User: The target is an ASCH domain-containing protein from the Patescibacteria group.

Target sequence: MRHKMKLGSVPFNKIASGTKVIESRLYDEKRQAISIGDEIIFCESDNLNNSFNTIVKDLLRHSSFLELFDSQDTSLFGSTSKDELLAEVRQFYSEEDEHKYGVVGIKVEKMI

Starting minibinder sequence: SSARRRRRLRREIDEARDDIFDNYQFYAEKNYRRRLRRLSRRERRRAARAFRRTLRRLRARLRRLKRLLRGV

In silico complex, binder last:
């Protein structure tokens, strides 16, 4: 199964280089369709012709972003600060939706 | 059918949330670059206003879609 997701340039390049291996999203219906072993095509948001393929290595499900970020070394999310990760997800997602869906850390590995 | 309409609305809701994600990612990236170049206060204000306008529009669409789904 192949999925398409967009990323801003900074996280896009971090996943491409391997310095970020976990992308964090709501476990909404779109993410519920993702299985370990699926492909994700990441497209750069401001240059959609720039993309690369990854394989899903793990799906880290938690009830909240706080629990997800506490469960793993912060560096795996491509960050040095859990507080910054938490502040960032609040820009994308309401606490109501977080409670309704839960969250998922999508662990990926770039395909050659 | 109402089942088909519900599935379509759920997909649109997921896409609307992804658009909010993309807007934040784009804005954060632009602000970082502007800080590195020591951009003027006026330029920073202009970027912040554009970001807030877009975010308000996207959030309003998400709320509308959620209301439509509740009515199906």
């Amino acid at each position: 199964m192949r999925h398409k997701m967009k990323l801003g340039s900074v996280p896009f390049n971090k996943i491409a280089s391997g310095t970020k291996v976990i992308e964090s999203r709501l476990y909404d219906e779109k993410r519920q369709a993702i299985s370990i072993g699926d492909e994700i095509i990441f497209c750069e948001s401001d240059n959609l012709n720039n993309s690369f393929n990854t394989i899903v290595k793990d799906l880290l499900r938690h009830s909240s972003f706080l629990e997800l970020f506490d469960s793993q070394d912060t560096s795996l999310f491509g960050s040095t600060s859990k507080d910054e990760l938490l502040a960032e997800v609040r820009q994308f997602y309401s606490e109501e939706d977080e409670h309704k869906y839960g969250v998922v850390g999508i662990k990926v590995e770039k395909m050659i | 059918s109402s089942a088909r309409r519900r599935r379509r609305l759920r997909r649109e809701i997921d896409e609307a949330r992804d658009d909010i994600f993309d807007n934040y990612q784009f804005y954060a990236e632009k602000n970082y670059r502007r800080r590195l170049r020591r951009l003027s206060r006026r330029e920073r204000r202009r970027a912040a206003r554009a970001f807030r306008r877009t975010l308000r529009r996207l959030r309003a669409r998400l709320r509308r879609l959620k209301r439509l789904l509740r009515g199906v």

Reply: All structures and effects described here are a structural model's predictions, plausible but unverified by measurement.

User: The first variant changes the binder's aspartate 14 to asparagine, aspartate 22 to phenylalanine, tyrosine 24 to lysine and glutamate 29 to leucine. On the target, Asp14 touches Asp28 and Lys30, Asp22 pairs with Lys6, Tyr24 lies against Gln91 and Phe92, and Glu29 hydrogen-bonds to Ser9. What happens?

Reply: Computed binding goes down sharply, and no reliable complex emerges. Several interactions are disturbed together, so no single mutation can be blamed.

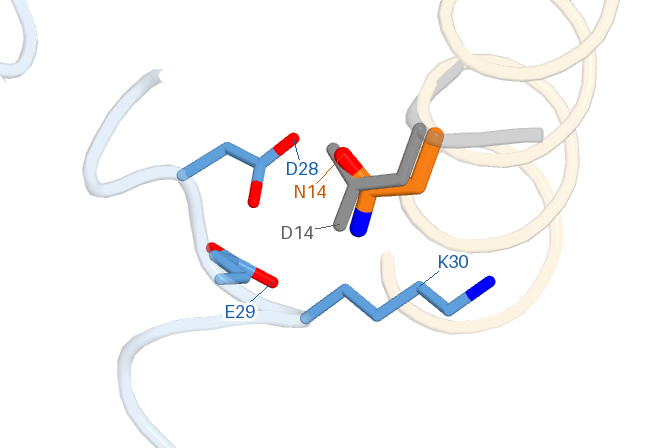
Aspartate 14 to asparagine, overlaid on the parent pose, with the old side chain gray, the new one orange and the target's Asp28, Glu29 and Lys30 blue. Here and below, any dashes link polar atoms that lie close in one sampled model; a bond that most other predictions lack is treated as absent in the text.

User: What about aspartate 14 to lysine, arginine 17 to tryptophan, isoleucine 20 to asparagine and arginine 33 to asparagine? Arg17 forms salt bridges with the target's Asp28 and Asp97, Ile20 grazes its Gln91 and Phe92, and Arg33 has no lasting contact.

Reply: Computed binding goes far down, leaving the binder's placement uncertain. Tryptophan cannot replace arginine's charge, which may contribute.

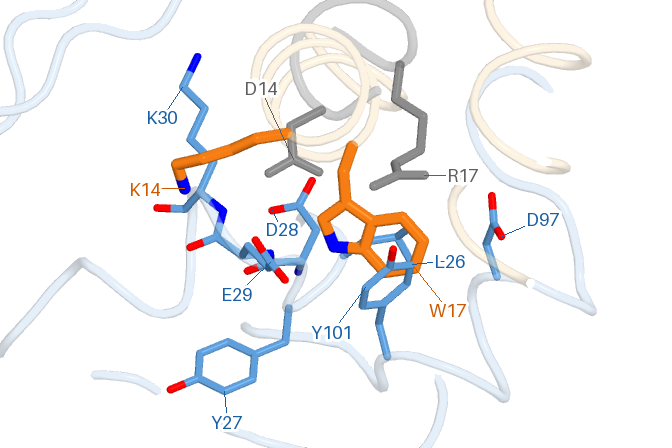
Aspartate 14 to lysine and arginine 17 to tryptophan, overlaid on the parent pose near the target's Asp28, Lys30 and Asp97.

User: And leucine 69 to glutamate? Leu69, in the third helix, has no steady partner on the target.

Reply: Computed binding goes up, and this becomes the parent sequence. Glu69 makes no steady contact either, though the binder's Arg17 shifts its packing from the target's Tyr101 to Tyr93. The contacts do not clearly explain the gain.

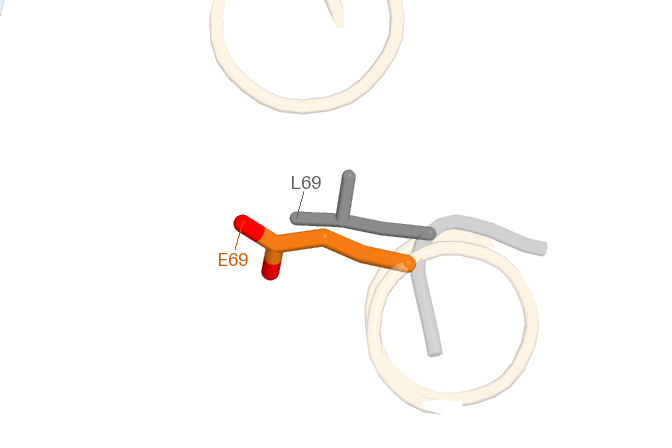
Leucine 69 to glutamate, with no target residue close enough to draw.

User: In the same helix, Arg59 hydrogen-bonds to the backbone of the target's Gln91. How does arginine 59 to tyrosine fare?

Reply: Computed binding goes down steeply, with no dependable pose. Tyrosine probably cannot deliver a hydrogen bond to the spot that the long, flexible arginine reaches.

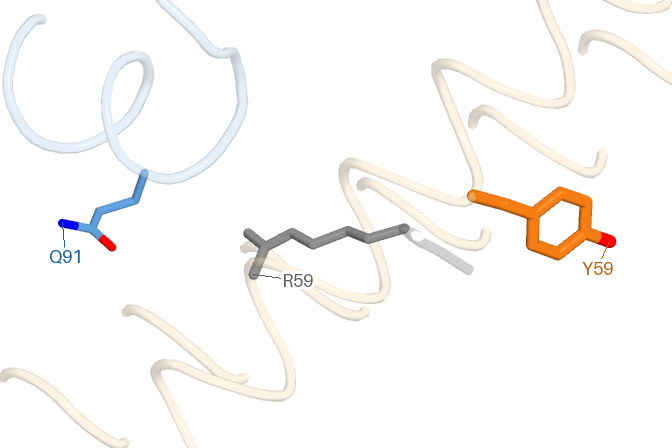
Arginine 59 to tyrosine, beside the target's Gln91.

User: Consider arginine 10 to glutamate, tyrosine 24 to tryptophan, lysine 30 to glutamate and asparagine 31 to lysine. On the target, Arg10 pairs with Glu29, Tyr24 meets Gln91 and Phe92, and Asn31 brushes Asp46. The binder's Lys30 has no regular partner.

Reply: Computed binding goes down heavily, and the docking becomes unclear. An acid facing the target's Glu29 could be repelled, though the larger ring at 24 is also a suspect.

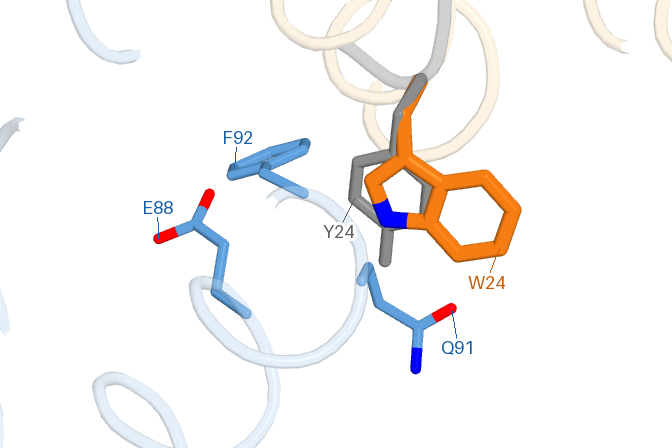
Tyrosine 24 to tryptophan, near the target's Glu88, Gln91 and Phe92.

User: What of tyrosine 24 to glutamate, glutamine 25 to phenylalanine, glutamate 29 to tyrosine and lysine 30 to valine? Gln25 touches the target's Phe92 and hydrogen-bonds to its Gly8 backbone, next to the Ser9 that the binder's Glu29 holds.

Reply: There is no credible pose, and computed binding goes far down. Losing the ring at 24 while crowding this polar patch with new rings may be the cause.

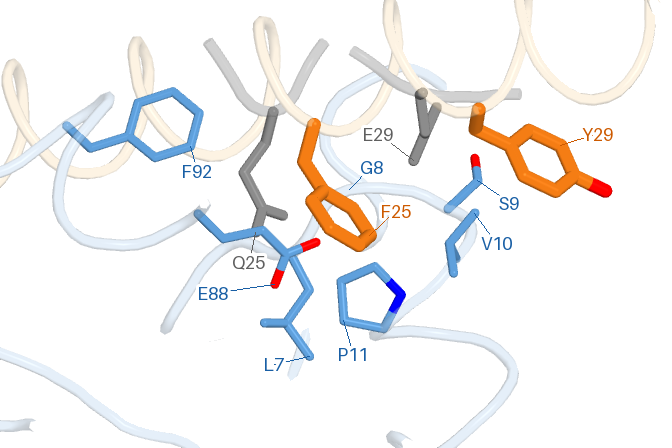
Glutamine 25 to phenylalanine and glutamate 29 to tyrosine, near the target's Gly8, Ser9 and Phe92.

User: Suppose we take glutamine 25 to leucine, phenylalanine 26 to tyrosine, glutamate 29 to glutamine and lysine 30 to methionine? Phe26 rests on the target's Asp46, while Gln25 and Glu29 bond to its Gly8 and Ser9.

Reply: Computed binding goes down sharply, without a settled pose. Leucine cannot make glutamine's side-chain hydrogen bonds, a possible but unisolated cause.

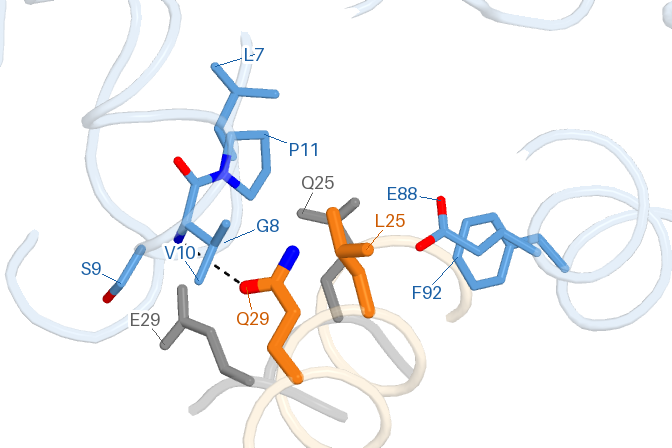
Glutamine 25 to leucine and glutamate 29 to glutamine, near the target's Gly8, Ser9 and Phe92.

User: How about arginine 10 to glutamate, aspartate 22 to alanine, glutamate 29 to glycine and arginine 35 to alanine? The first three contact the target's Glu29, Lys6 and Ser9 respectively; Arg35 has no steady contact.

Reply: Computed binding goes down a long way, and the binder cannot be placed reliably. The mutations remove salt-bridge partners, and glycine may also loosen the helix.

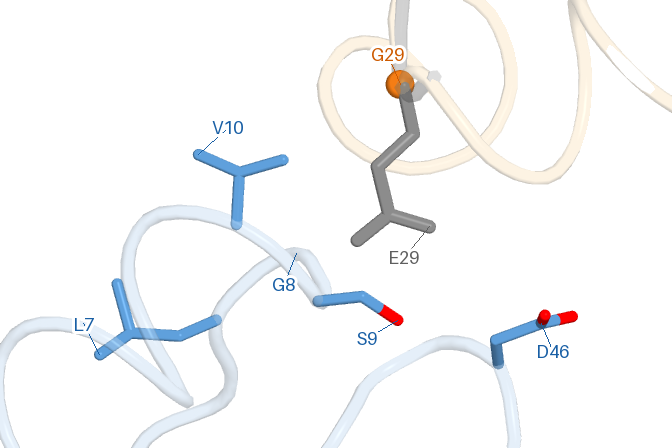
Glutamate 29 to glycine, overlaid on the parent pose near the target's Gly8, Ser9 and Asp46.

User: What does arginine 17 to tyrosine do alone? Arg17 now lies against the target's Leu26 and Tyr93 and pairs with its Asp97.

Reply: Computed binding goes down drastically, with no trustworthy pose. As with tryptophan, a ring offers packing but no positive charge, which this acidic site seems to need.

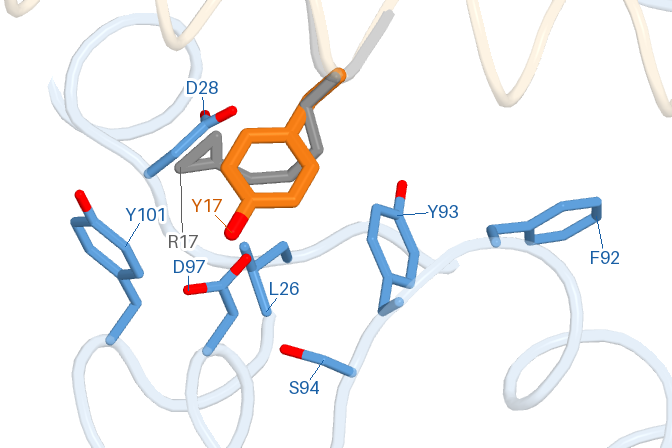
Arginine 17 to tyrosine, overlaid on the parent pose among the target's Leu26, Asp28, Tyr93 and Asp97.

User: The binder's Lys66 also pairs with the target's Asp97. What about lysine 66 to arginine?

Reply: Computed binding goes far down, and the pose becomes uncertain. The charge is preserved, so the contacts offer no clear explanation; arginine's broader tip may fit poorly.

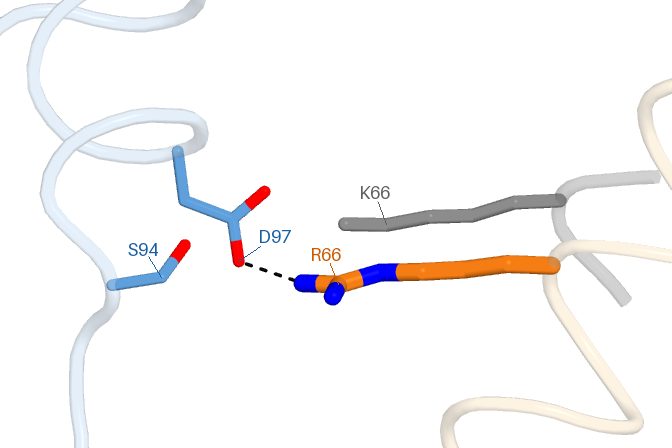
Lysine 66 to arginine, beside the target's Ser94 and Asp97.

User: And arginine 35 to lysine, in the second helix, where Arg35 has no lasting target contact?

Reply: Computed binding stays about level. Lys35 forms a salt bridge with the target's Asp46, perhaps too exposed to water to add much. The mutation is not kept.

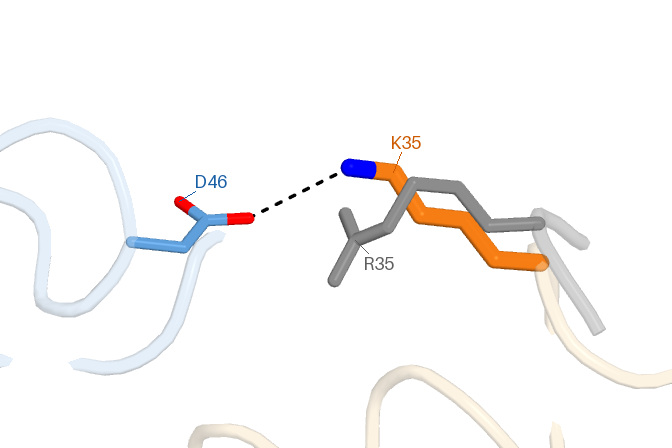
Arginine 35 to lysine beside the target's Asp46, with the parent overlaid on the new pose.

User: Take aspartate 18 to phenylalanine, tyrosine 24 to phenylalanine, glutamate 29 to isoleucine and lysine 30 to glutamate. Asp18 pairs with the target's Lys30 and Arg31, while Tyr24 and Glu29 keep the partners described earlier. What follows?

Reply: Computed binding goes down severely, with no convincing arrangement. A greasy ring in place of the acid facing those basic residues is a plausible contributor.

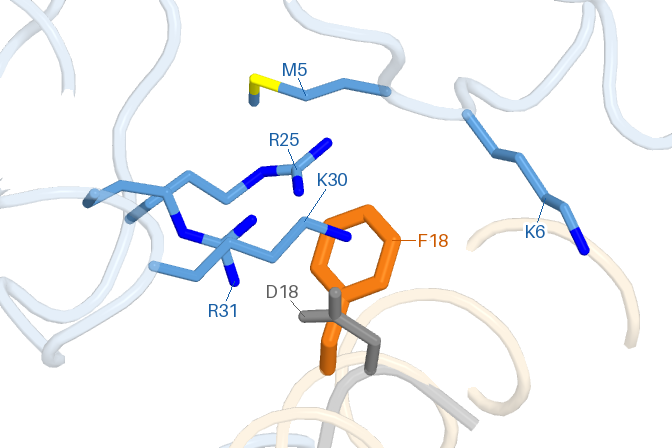
Aspartate 18 to phenylalanine, overlaid on the parent pose near the target's Arg25, Lys30 and Arg31.

User: What about aspartate 22 to proline? Asp22 sits within the first helix, paired with the target's Lys6.

Reply: Computed binding goes far down, and no clear pose remains. Besides lacking the charge, proline has no backbone hydrogen to donate and probably distorts this contact-bearing helix.

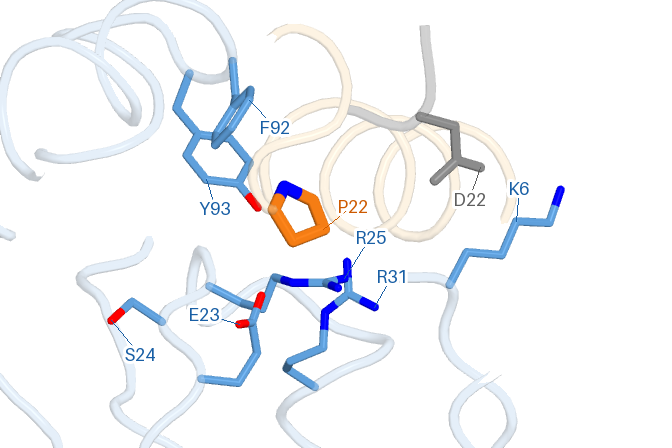
Aspartate 22 to proline, overlaid on the parent pose near the target's Lys6 and Arg25.

User: And aspartate 14 to isoleucine? Asp14 hydrogen-bonds to the backbone of the target's Glu29 and Lys30, close to the acidic side chains of its Asp28 and Glu29.

Reply: Computed binding goes up, giving a new parent sequence. Ile14 packs against the target's Glu29 and Lys30. Nonpolar contact and relief from repulsion probably outweigh the lost hydrogen bonds. Asparagine and lysine also removed the charge, but they are polar and came with other mutations.

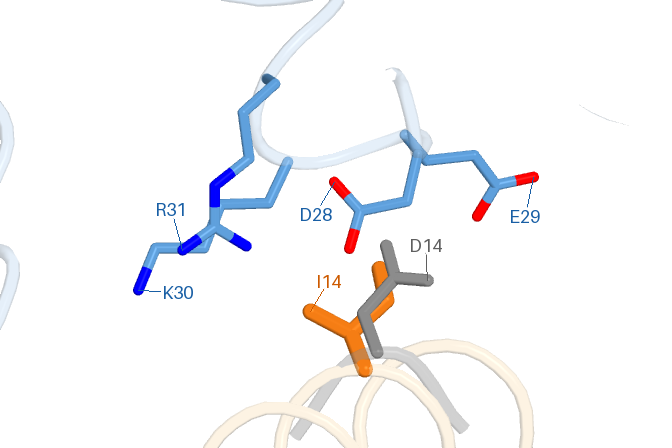
Aspartate 14 to isoleucine, beside the target's Asp28, Glu29 and Lys30.

User: The binder's Glu29 lies along the target's Gly8, Ser9 and Val10, bonding to the Ser9 backbone near the acidic Asp46. How does glutamate 29 to lysine do?

Reply: Computed binding goes down. Lys29 only skims the target's Ser9, Val10 and Asp46, so the lost fit apparently outweighs any charge attraction.

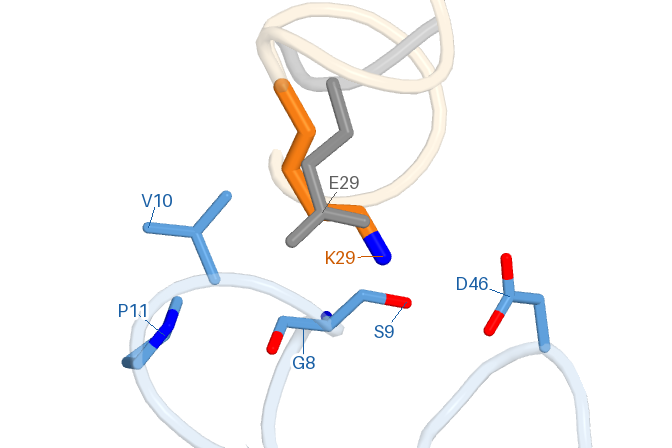
Glutamate 29 to lysine, near the target's Ser9, Val10 and Asp46.

User: What about alanine 28 to valine? Ala28 makes no steady target contact.

Reply: Computed binding is essentially unchanged, probably because Val28 finds no partner either. The parent sequence stays.

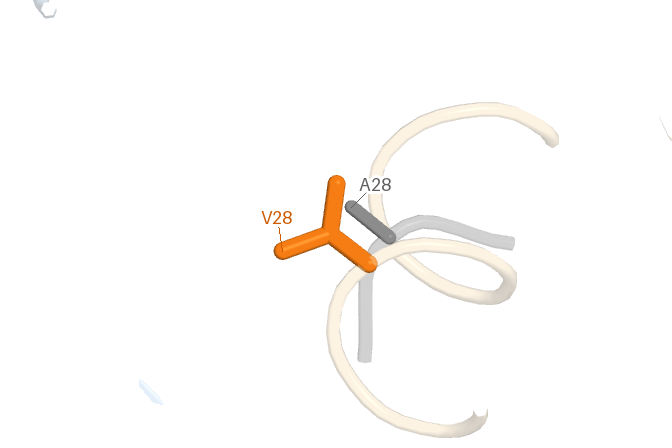
Alanine 28 to valine, with no target residue near enough to show.

User: Phe21 nestles against the target's Leu7, Arg25 and Phe92. What comes of phenylalanine 21 to tryptophan?

Reply: Computed binding goes down sharply. Trp21 hydrogen-bonds to the target's Glu23 and touches its Arg25, Val89, Phe92 and Tyr93, but leaves Leu7. The binder's Asp18 and Asp19 gain salt bridges, while its Glu29 loses the target's Gly8. The added contacts do not explain the drop; the ring may be too bulky.

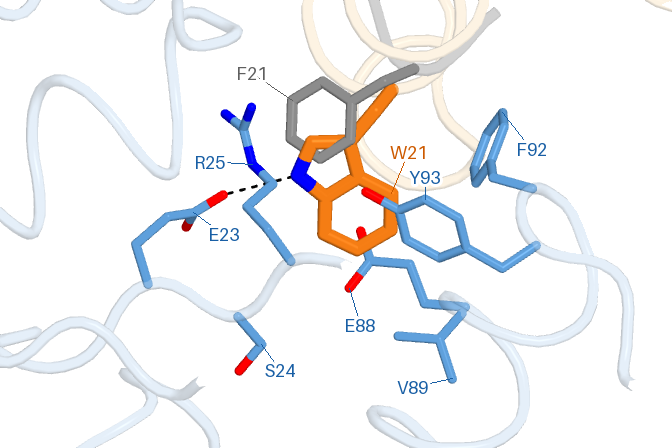
Phenylalanine 21 to tryptophan, among the target's Glu23, Arg25, Val89, Phe92 and Tyr93.

User: And alanine 16 to threonine, phenylalanine 21 to glutamine, aspartate 22 to valine and phenylalanine 26 to glutamate? Ala16 has no steady partner. On the target, Phe21 touches Leu7, Arg25 and Phe92, Asp22 pairs with Lys6, and Phe26 rests on Asp46.

Reply: Computed binding goes up, and all four mutations are kept. On the target, Gln21 hydrogen-bonds to Glu23 and Arg25 while still touching Phe92, Val22 packs against Lys6 and Ser45, and Glu26 bonds to Ser45 despite the nearby Asp46. Thr16 has no steady contact.

The binder's Asp19 takes over the salt bridge to the target's Lys6, Asp18 gains one to Arg25, and Tyr24 bonds to Gln91. Meanwhile, the binder's Gln25 loses the target's Phe92, and its Glu29 loses Gly8 and the Ser9 backbone bond. Glutamine may suit the partly polar site better than a ring, but no mutation can take sole credit.

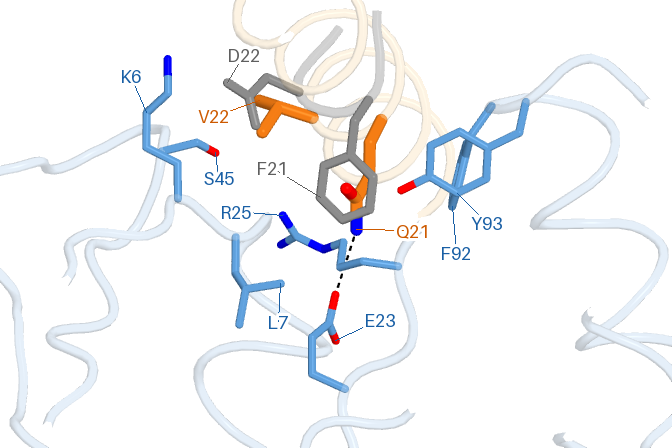
Phenylalanine 21 to glutamine and aspartate 22 to valine, near the target's Lys6, Glu23, Arg25, Ser45 and Phe92.

User: Which design is best overall, and what does this target want?

Reply: That last variant is best, with a confidently modelled interface and computed binding far above the start. It carries Ile14, Thr16, Gln21, Val22, Glu26 and Glu69.

Final sequence: SSARRRRRLRREIIETRDDIQVNYQEYAEKNYRRRLRRLSRRERRRAARAFRRTLRRLRARLRRLKRLERGV

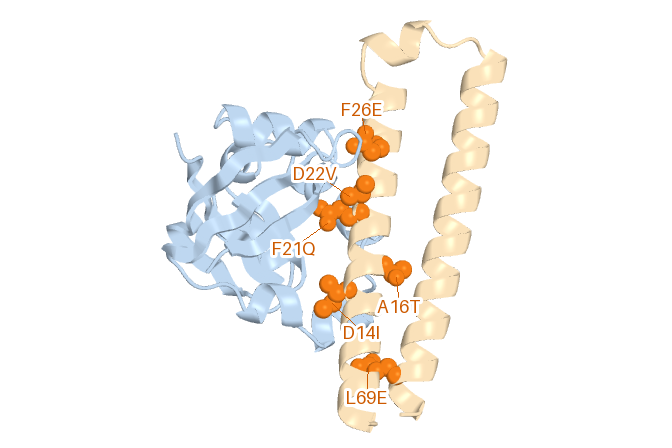
The final complex, with the target pale blue, the binder pale orange and side chains that differ from the start as orange spheres.

The predictions favor an intact first helix that matches the target's alternating charges. The binder's Arg10 faces the target's Glu29, Arg17 faces Asp28 and Asp97, Asp18 faces Arg25, Lys30 and Arg31, and Asp19 faces Lys6. Position 14 does better nonpolar than acidic. From the third helix, Arg59 reaches the target's Gln91 backbone and Lys66 its Asp97, and neither tolerates the replacement tried.

Support is less direct for Gln21, Val22 and Glu26, which arrive together, and for Tyr24 and Gln25, which change only in combinations. Together they suggest hydrogen-bonding side chains at 21, 25 and 26, a compact nonpolar one at 22, and a ring at 24 against the target's Gln91 and Phe92.

The predictions disfavor rings at 17 or 59, tryptophan at 21, proline at 22, lysine at 29 and arginine at 66, even where a swap preserves charge or adds contacts.